# Fitting a minibinder to a cyanovirin-N domain protein

The target is a cyanovirin-N domain-containing protein from an unclassified Pseudogymnoascus fungus; the sequence shown may be just one domain of it.

Target sequence: MHFTGTALSLLLALPLPLANPCASGEIGIGYTVFTSIGTGPGGPGPTHVDSTIFADNCDTLDNAADRSNFCTASWSDGYGASCYENDALSVLVPGQLYFPCYKPSGNGLCGNFLFGHAQVFFCCQKLG

Starting minibinder: MELVYEEENVEVFRDGDLLVYFMFHKGKRFLLVIRETPSGMMWIKENYKVPDDYSDEDVERKMRELIREVRAQ

Here is the predicted structure of the unmutated complex.
Amino acid sequence: MHFTGTALSLLLALPLPLANPCASGEIGIGYTVFTSIGTGPGGPGPTHVDSTIFADNCDTLDNAADRSNFCTASWSDGYGASCYENDALSVLVPGQLYFPCYKPSGNGLCGNFLFGHAQVFFCCQKLG
Amino acid sequence: MELVYEEENVEVFRDGDLLVYFMFHKGKRFLLVIRETPSGMMWIKENYKVPDDYSDEDVERKMRELIREVRAQ
């Protein structure tokens, strides 16, 4: 009797809780990336990159469509970003400037979905 | 211009509907101008990295220059 263990890869699927990239009360700035669905011979369609301002729970606060540089993106009224040498310096949401901004220590993922992902590049602290 | 808010690395000055943030970060100083609208919404208008050799008088002069530039736009 040969016991060959059926190694189900279930241990590879043990999820670790995904921590939010920014601390409670902070906001994030980065990108939401989408790839169009396609499995045909030509492969998937083009990737779309939006610039995104995130809440501390990874909800989208504002999104600038087809903007691959959040330092120059056109935000909705009351939102904004200021950069130095392509690093976020400050982020404006309605009624509140956040400063300073820093790179998160982890990978910055704010979501991973079938067609793309959301990623924080900088977390910004609330003034006051 | 009137100082309206201050904390360790930030001073905020008001000139009418403009707020000028004077900020210190990682050994550098920055000026940021924000416009406030009647509805209370705010917009970033200008960001300027202050040269390291600017005195306090040079910074104040630059703040006034930035305000004039924003208002001329």

The site lies mostly on the target's strands, which display Ser82, Tyr84, Leu89, Leu92, Leu97 and Phe99. Its loops add Asp77, Gly78, Gly95, Leu127 and Gly128. All structures and binding changes here come from computation, and none has been measured.

Every mutation is in the binder. Each mutant is compared with the baseline, the best design up to that point.

## The fourth strand and target Leu97

Binder Leu32 rests against target Leu97. What does Leu32→Phe do?

Result: Predicted affinity is much lower. Phe32 still meets Leu97, so the cost may lie in fitting a broad, rigid ring into space suited to leucine.

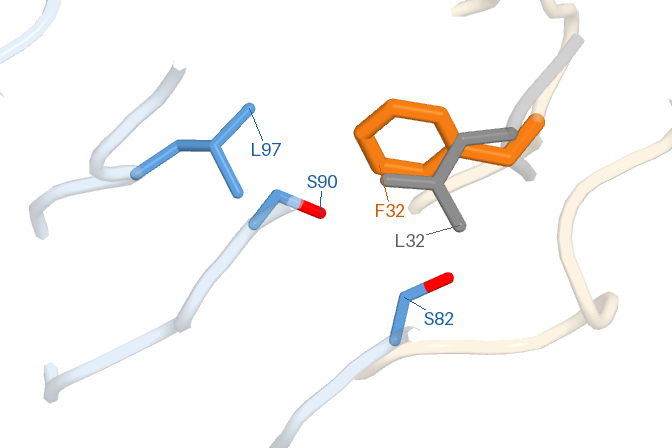
Leu32→Phe near target Ser82, Ser90 and Leu97, with the old side chain gray, the new one orange and target residues blue. Here and below, any dashes link polar atoms that lie close in one sampled model; only those that persist from model to model count as bonds in the text.

How does Leu32→Val fare, putting a smaller side chain opposite target Leu97?

Result: It underperforms in silico. Val32 has no lasting contact with the target, probably because it is too short to reach Leu97.

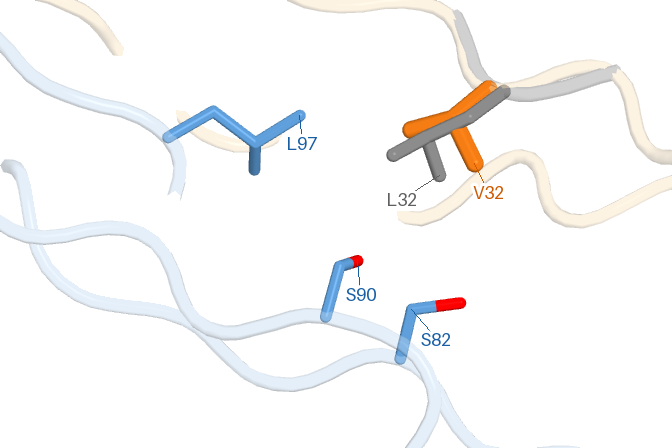
Leu32→Val with target Ser82, Ser90 and Leu97.

## The fifth strand

Binder Ile44 lies against target Gly80 and Leu92. What follows from Ile44→Met?

Result: Predicted affinity is higher, and this mutant becomes the baseline. Yet Met44 holds no consistent target contact in this model, and binder Asn47 loses its hydrogen bond to target Ser82. The contacts do not explain the gain.

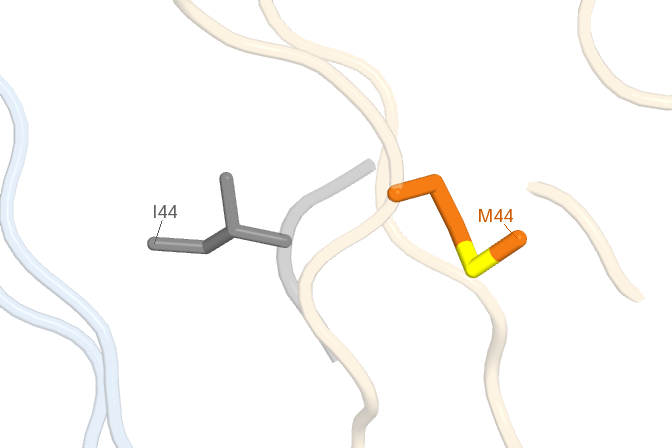
Ile44→Met, with the old binder laid onto the new pose and no target residue near enough to draw.

In this baseline, binder Trp43 covers target Gly80, Ala81, Ser82 and Leu92. What is the effect of Trp43→Thr?

Result: The mutant outperforms in silico and is carried forward. Thr43 only grazes Leu92, but its neighbors rearrange. Binder Met42 takes over target Leu92 and Gly95 from Met41, which moves to target Asp77, while binder Asn47 stops leaning on Ser82. Trading a bulky ring for a small, strand-friendly residue may let this strand settle better.

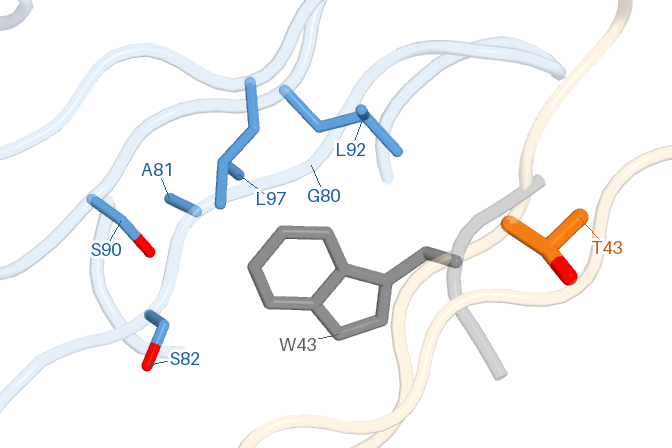
Trp43→Thr with target Gly80, Ala81, Ser82, Ser90, Leu92 and Leu97.

## The first loop and the fourth strand

Binder Asn9 sits in a loop and brushes target Phe99. How does Asn9→Phe compare?

Result: Predicted affinity is lower. Phe9 makes no closer contact with Phe99. Asparagine suits tight turns, so the loop's shape may suffer with no new packing to compensate.

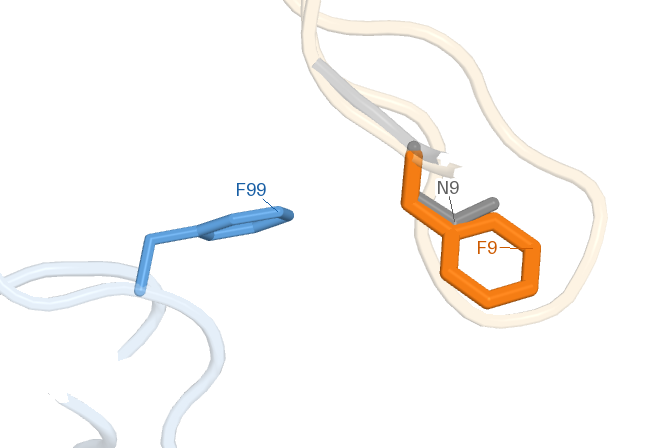
Asn9→Phe beside target Phe99.

Binder Leu32 still touches target Leu97. What does Leu32→Phe do now that Thr43 and Met44 are present?

Result: Again it underperforms by a wide margin in silico, although Phe32 keeps the Leu97 contact. The changes in the fifth strand apparently do not help the ring fit.

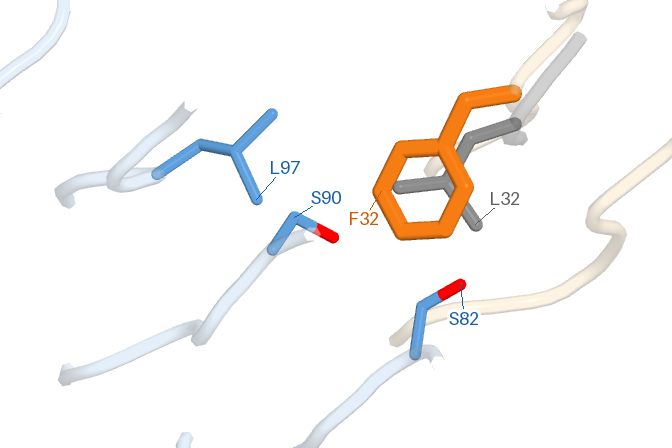
Leu32→Phe in the updated baseline, with target Ser82, Ser90 and Leu97.

Binder Phe30 nestles against target Tyr84 and Leu89. What happens with Phe30→Asp?

Result: Predicted affinity is far lower. Asp30 keeps Leu89 but loses Tyr84, and hydrogen bonds from binder Glu7 to target Gly128 and binder Asn47 to target Ser82 disappear. Binder Asn9 and Met23 gain contact with target Phe99 and Leu89, respectively. A small charged group is probably a poor partner for this nonpolar patch.

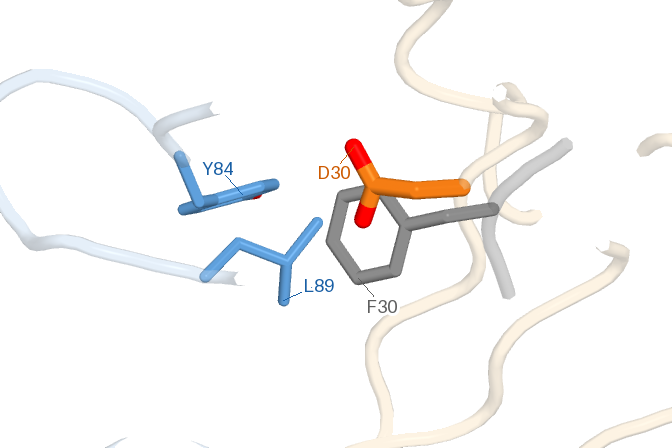
Phe30→Asp with target Tyr84 and Leu89.

What about Leu32→Met, which offers target Leu97 a flexible chain in place of the leucine it touches?

Result: The mutant badly underperforms in silico. Met32 reaches Leu97, while binder Met41 leaves target Asp77 and displaces Met42 from target Leu92 and Gly95. With Phe, Val and Met all predicted to be weaker, position 32 seems to need leucine's particular length and branching.

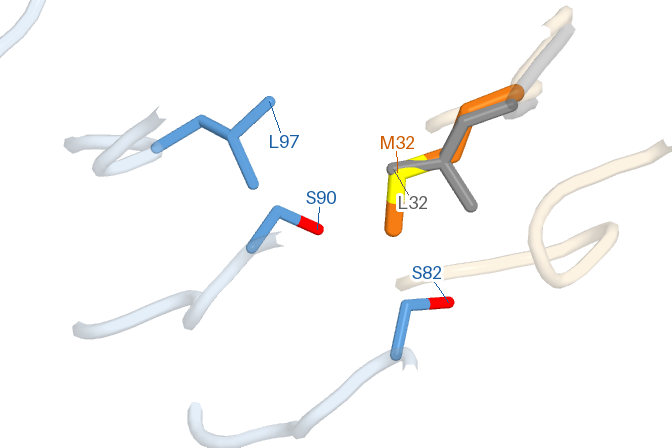
Leu32→Met with target Ser82, Ser90 and Leu97.

## Around the target's C-terminus and Leu97

Binder Glu7 hydrogen-bonds to the backbone of target Gly128. What does Glu7→Gln change?

Result: Predicted affinity is higher, so Gln7 joins Thr43 and Met44 in the baseline. The bond to Gly128 remains, and binder Asn47 trades its hydrogen bond with target Ser82 for simple packing. Gly128 ends the modelled chain, so a neutral amide may suit its terminal carboxylate better than another negative charge does.

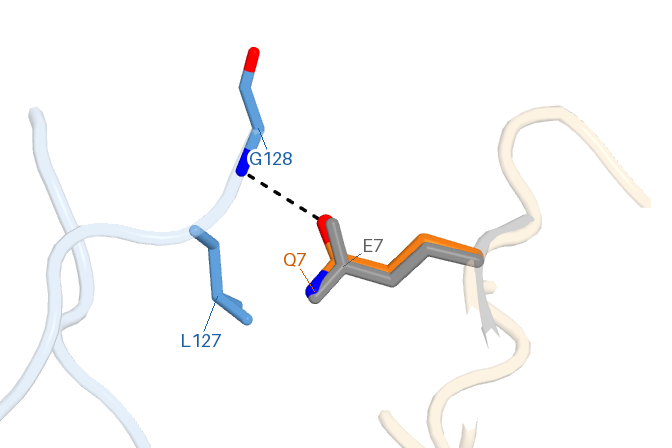
Glu7→Gln with target Leu127 and Gly128.

Binder Val10 contacts target Phe99 and Leu127. How does Val10→Phe perform?

Result: It underperforms severely in silico. Phe10 keeps Leu127 but loses Phe99, and binder Gln7 loses its bond to Gly128. Farther away, binder Asn47 switches back to hydrogen bonding with target Ser82 and touches Leu89. The larger ring probably pushes this corner of the interface apart.

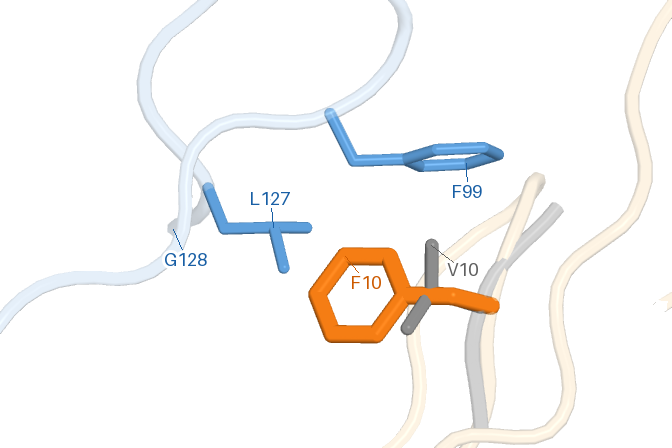
Val10→Phe with target Phe99, Leu127 and Gly128.

Binder Ile34 also touches target Leu97. What comes of Ile34→Val?

Result: Predicted affinity is about the same, and the baseline keeps Ile34. Val34 has no persistent target contact, which suggests that this position contributes little.

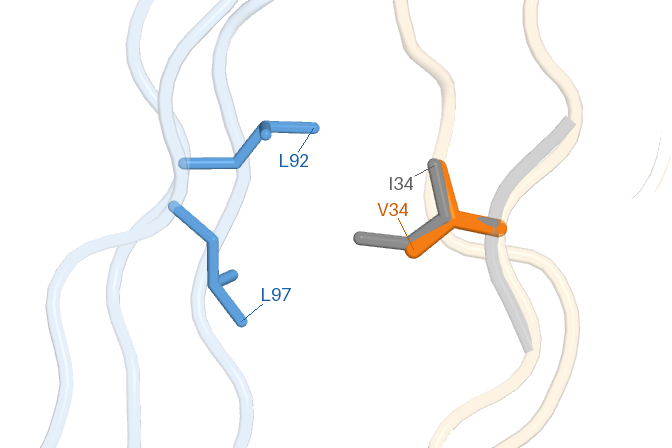
Ile34→Val with target Leu92 and Leu97.

What does Asn9→Arg do at the loop position that skims target Phe99?

Result: Predicted affinity is much lower. Arg9 likewise only skims Phe99. Binder Tyr5 gains contact with target Gly128, and binder Asn47 goes from packing to hydrogen bonding at target Ser82. These shifts do not explain the loss; as with phenylalanine, the loop itself may prefer asparagine.

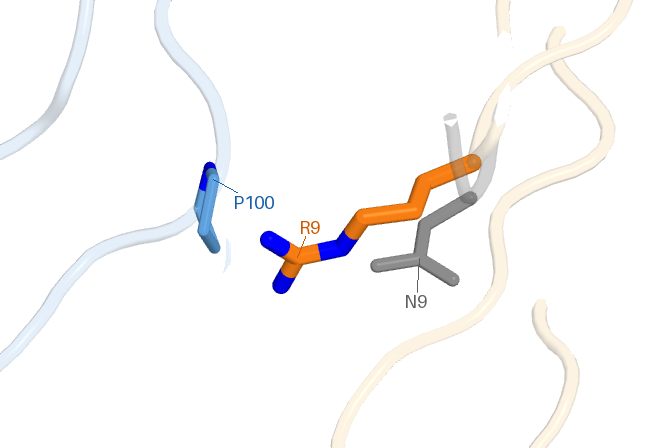
Asn9→Arg near target Pro100.

In the current baseline, binder Tyr5 makes only glancing contact with target Gly128. Does Tyr5→Glu matter?

Result: The mutant performs on a par with the baseline in silico and is not kept. Glu5 is just as loosely engaged, perhaps too peripheral for its charge to count.

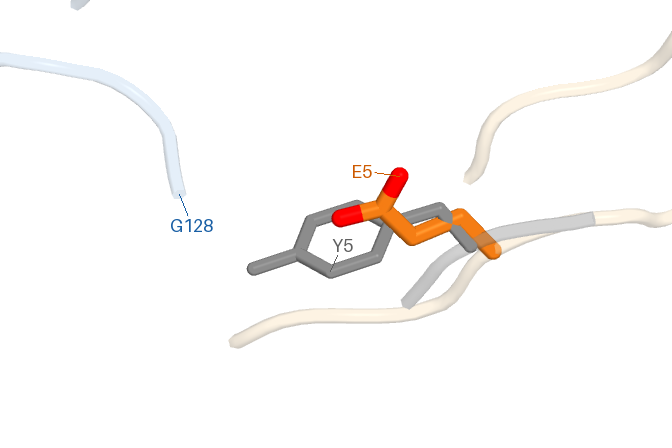
Tyr5→Glu near target Gly128.

## The third strand and its surroundings

Binder Tyr21 spans target Leu97 and Leu127. What is the effect of removing its hydroxyl with Tyr21→Phe?

Result: Predicted affinity is lower. Phe21 touches both leucines, so the contacts leave this unexplained. The hydroxyl may help position the ring or suit a partly exposed spot.

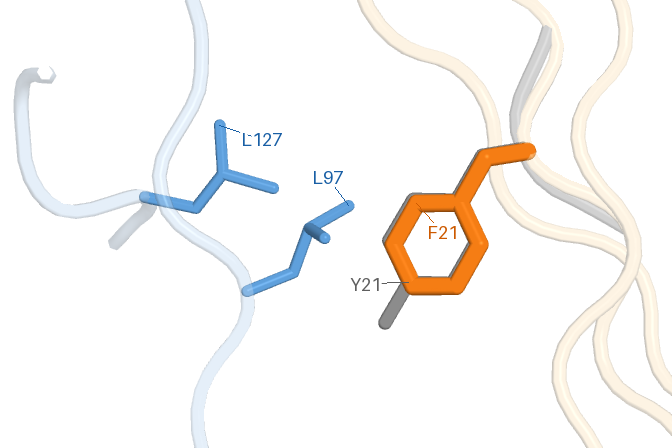
Tyr21→Phe with target Leu97 and Leu127.

Binder Lys28 lies along target Tyr84. How does Lys28→Leu fare?

Result: It underperforms in silico, though Leu28 still meets Tyr84. Lysine can lay its long chain on an aromatic ring while its charge interacts with the ring or with water, an option leucine lacks that may account for the difference.

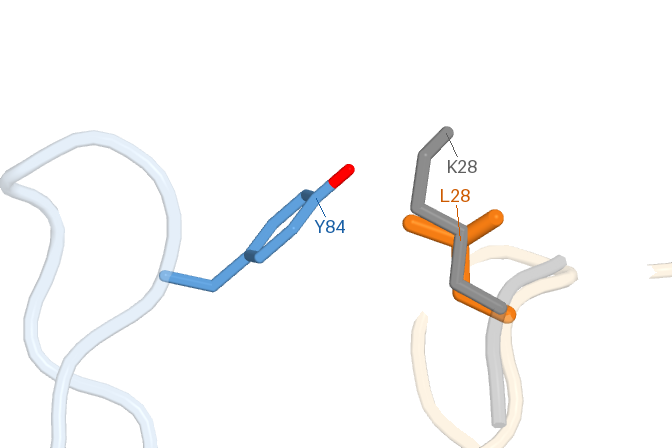
Lys28→Leu beside target Tyr84.

Binder His25 sits among target Leu89, Phe99 and Pro100. What does His25→Tyr bring?

Result: Predicted affinity is far lower. Tyr25 keeps the same partners, while binder Asn47 shifts to hydrogen bonding with target Ser82 and packing against Leu89. The space may fit histidine's compact ring but be cramped for tyrosine.

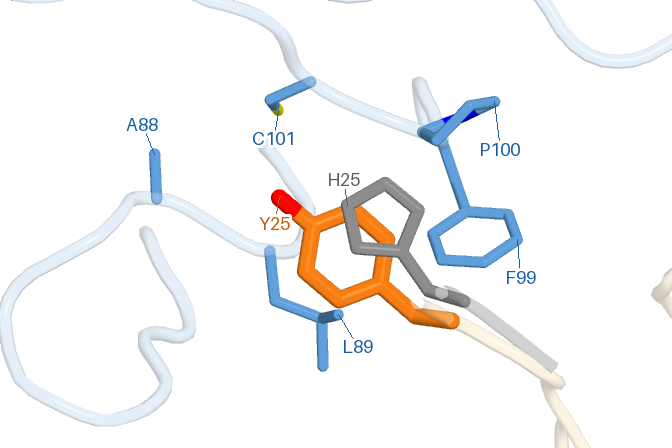
His25→Tyr with target Ala88, Leu89, Phe99, Pro100 and Cys101.

Binder Met23 leans on target Phe99. What happens with Met23→Leu?

Result: Predicted affinity is essentially unchanged, and Met23 stays. Leu23 preserves the contact, suggesting that either medium-sized nonpolar side chain serves here.

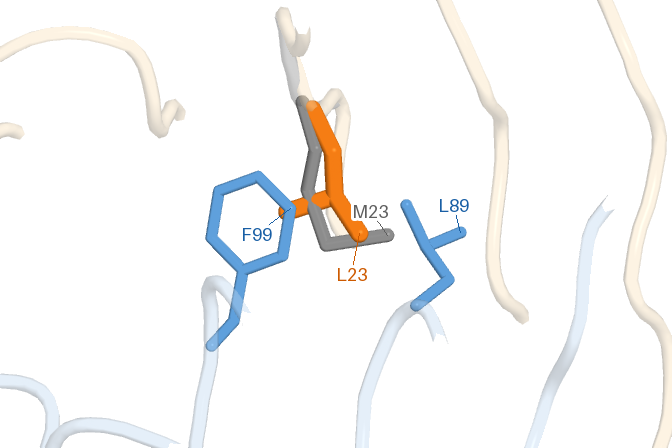
Met23→Leu with target Leu89 and Phe99.

## Facing target Asp77 and Tyr84

Binder Met41 now only brushes target Asp77 and Gly78. What does Met41→Gln do?

Result: The mutant roughly matches the baseline in silico and is not adopted. Gln41 touches the same loop just as lightly, so side-chain polarity seems to matter little here.

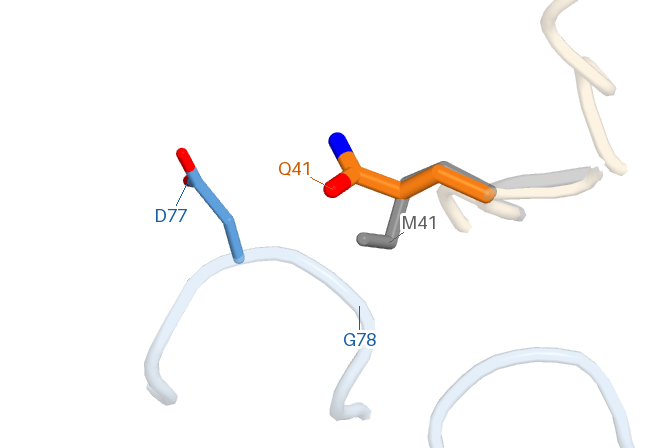
Met41→Gln with target Asp77 and Gly78.

Binder Phe30 remains against target Tyr84 and Leu89. How does Phe30→Trp compare?

Result: It underperforms heavily in silico. Trp30 retains both partners, but its double ring may crowd them. Together with the aspartate mutant, this suggests that the patch needs both nonpolar character and phenylalanine's size.

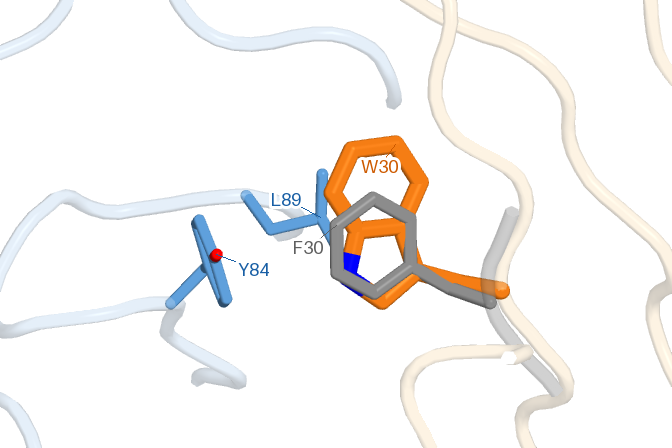
Phe30→Trp with target Tyr84 and Leu89.

## The resulting design

The best design carries Glu7→Gln, Trp43→Thr and Ile44→Met. Its predicted affinity is much higher than the starting design's, and its interface is modelled with confidence.

Final sequence: MELVYEQENVEVFRDGDLLVYFMFHKGKRFLLVIRETPSGMMTMKENYKVPDDYSDEDVERKMRELIREVRAQ

In this complex, binder Met44 lies across target Gly80, Ala81, Ser82, Val91 and Leu92, much of the surface Trp43 once covered. Met44 had no lasting contact when first introduced, so this fit probably depends on the later removal of the tryptophan.

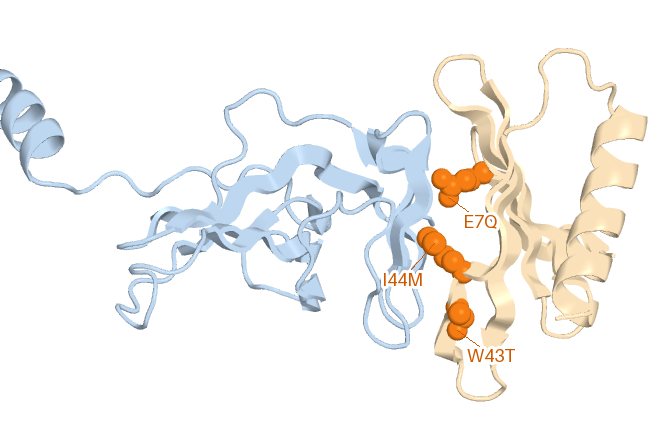
The final complex, with the target pale blue, the binder pale orange and side chains that differ from the start shown as orange spheres.

## What this target wants from a binder

The predictions favor closely sized side chains over the target's nonpolar strands. On the binder, that means Leu32 against target Leu97, Phe30 against Tyr84 and Leu89, His25 among Leu89, Phe99 and Pro100, and Val10 against Phe99 and Leu127. Larger rings are strongly disfavored at all of these positions, even when the contacts survive. Valine or methionine at 32 and aspartate at 30 are also disfavored.

Around that core, the predictions favor some polarity: binder Tyr21 with its hydroxyl, Lys28 along target Tyr84, asparagine rather than phenylalanine or arginine at loop position 9, and neutral Gln7 bonding to the target's Gly128 backbone.

On the binder's fifth strand, they favor small Thr43 over tryptophan, flanked by Met42 and Met44, which both reach target Leu92. Binder Asn47 bonds to the target's Cys83 backbone and Lys49 rests on Tyr84, though neither was mutated. Binder positions 5, 23, 34 and 41 each tolerate the substitution tried, so the predictions leave the most freedom there.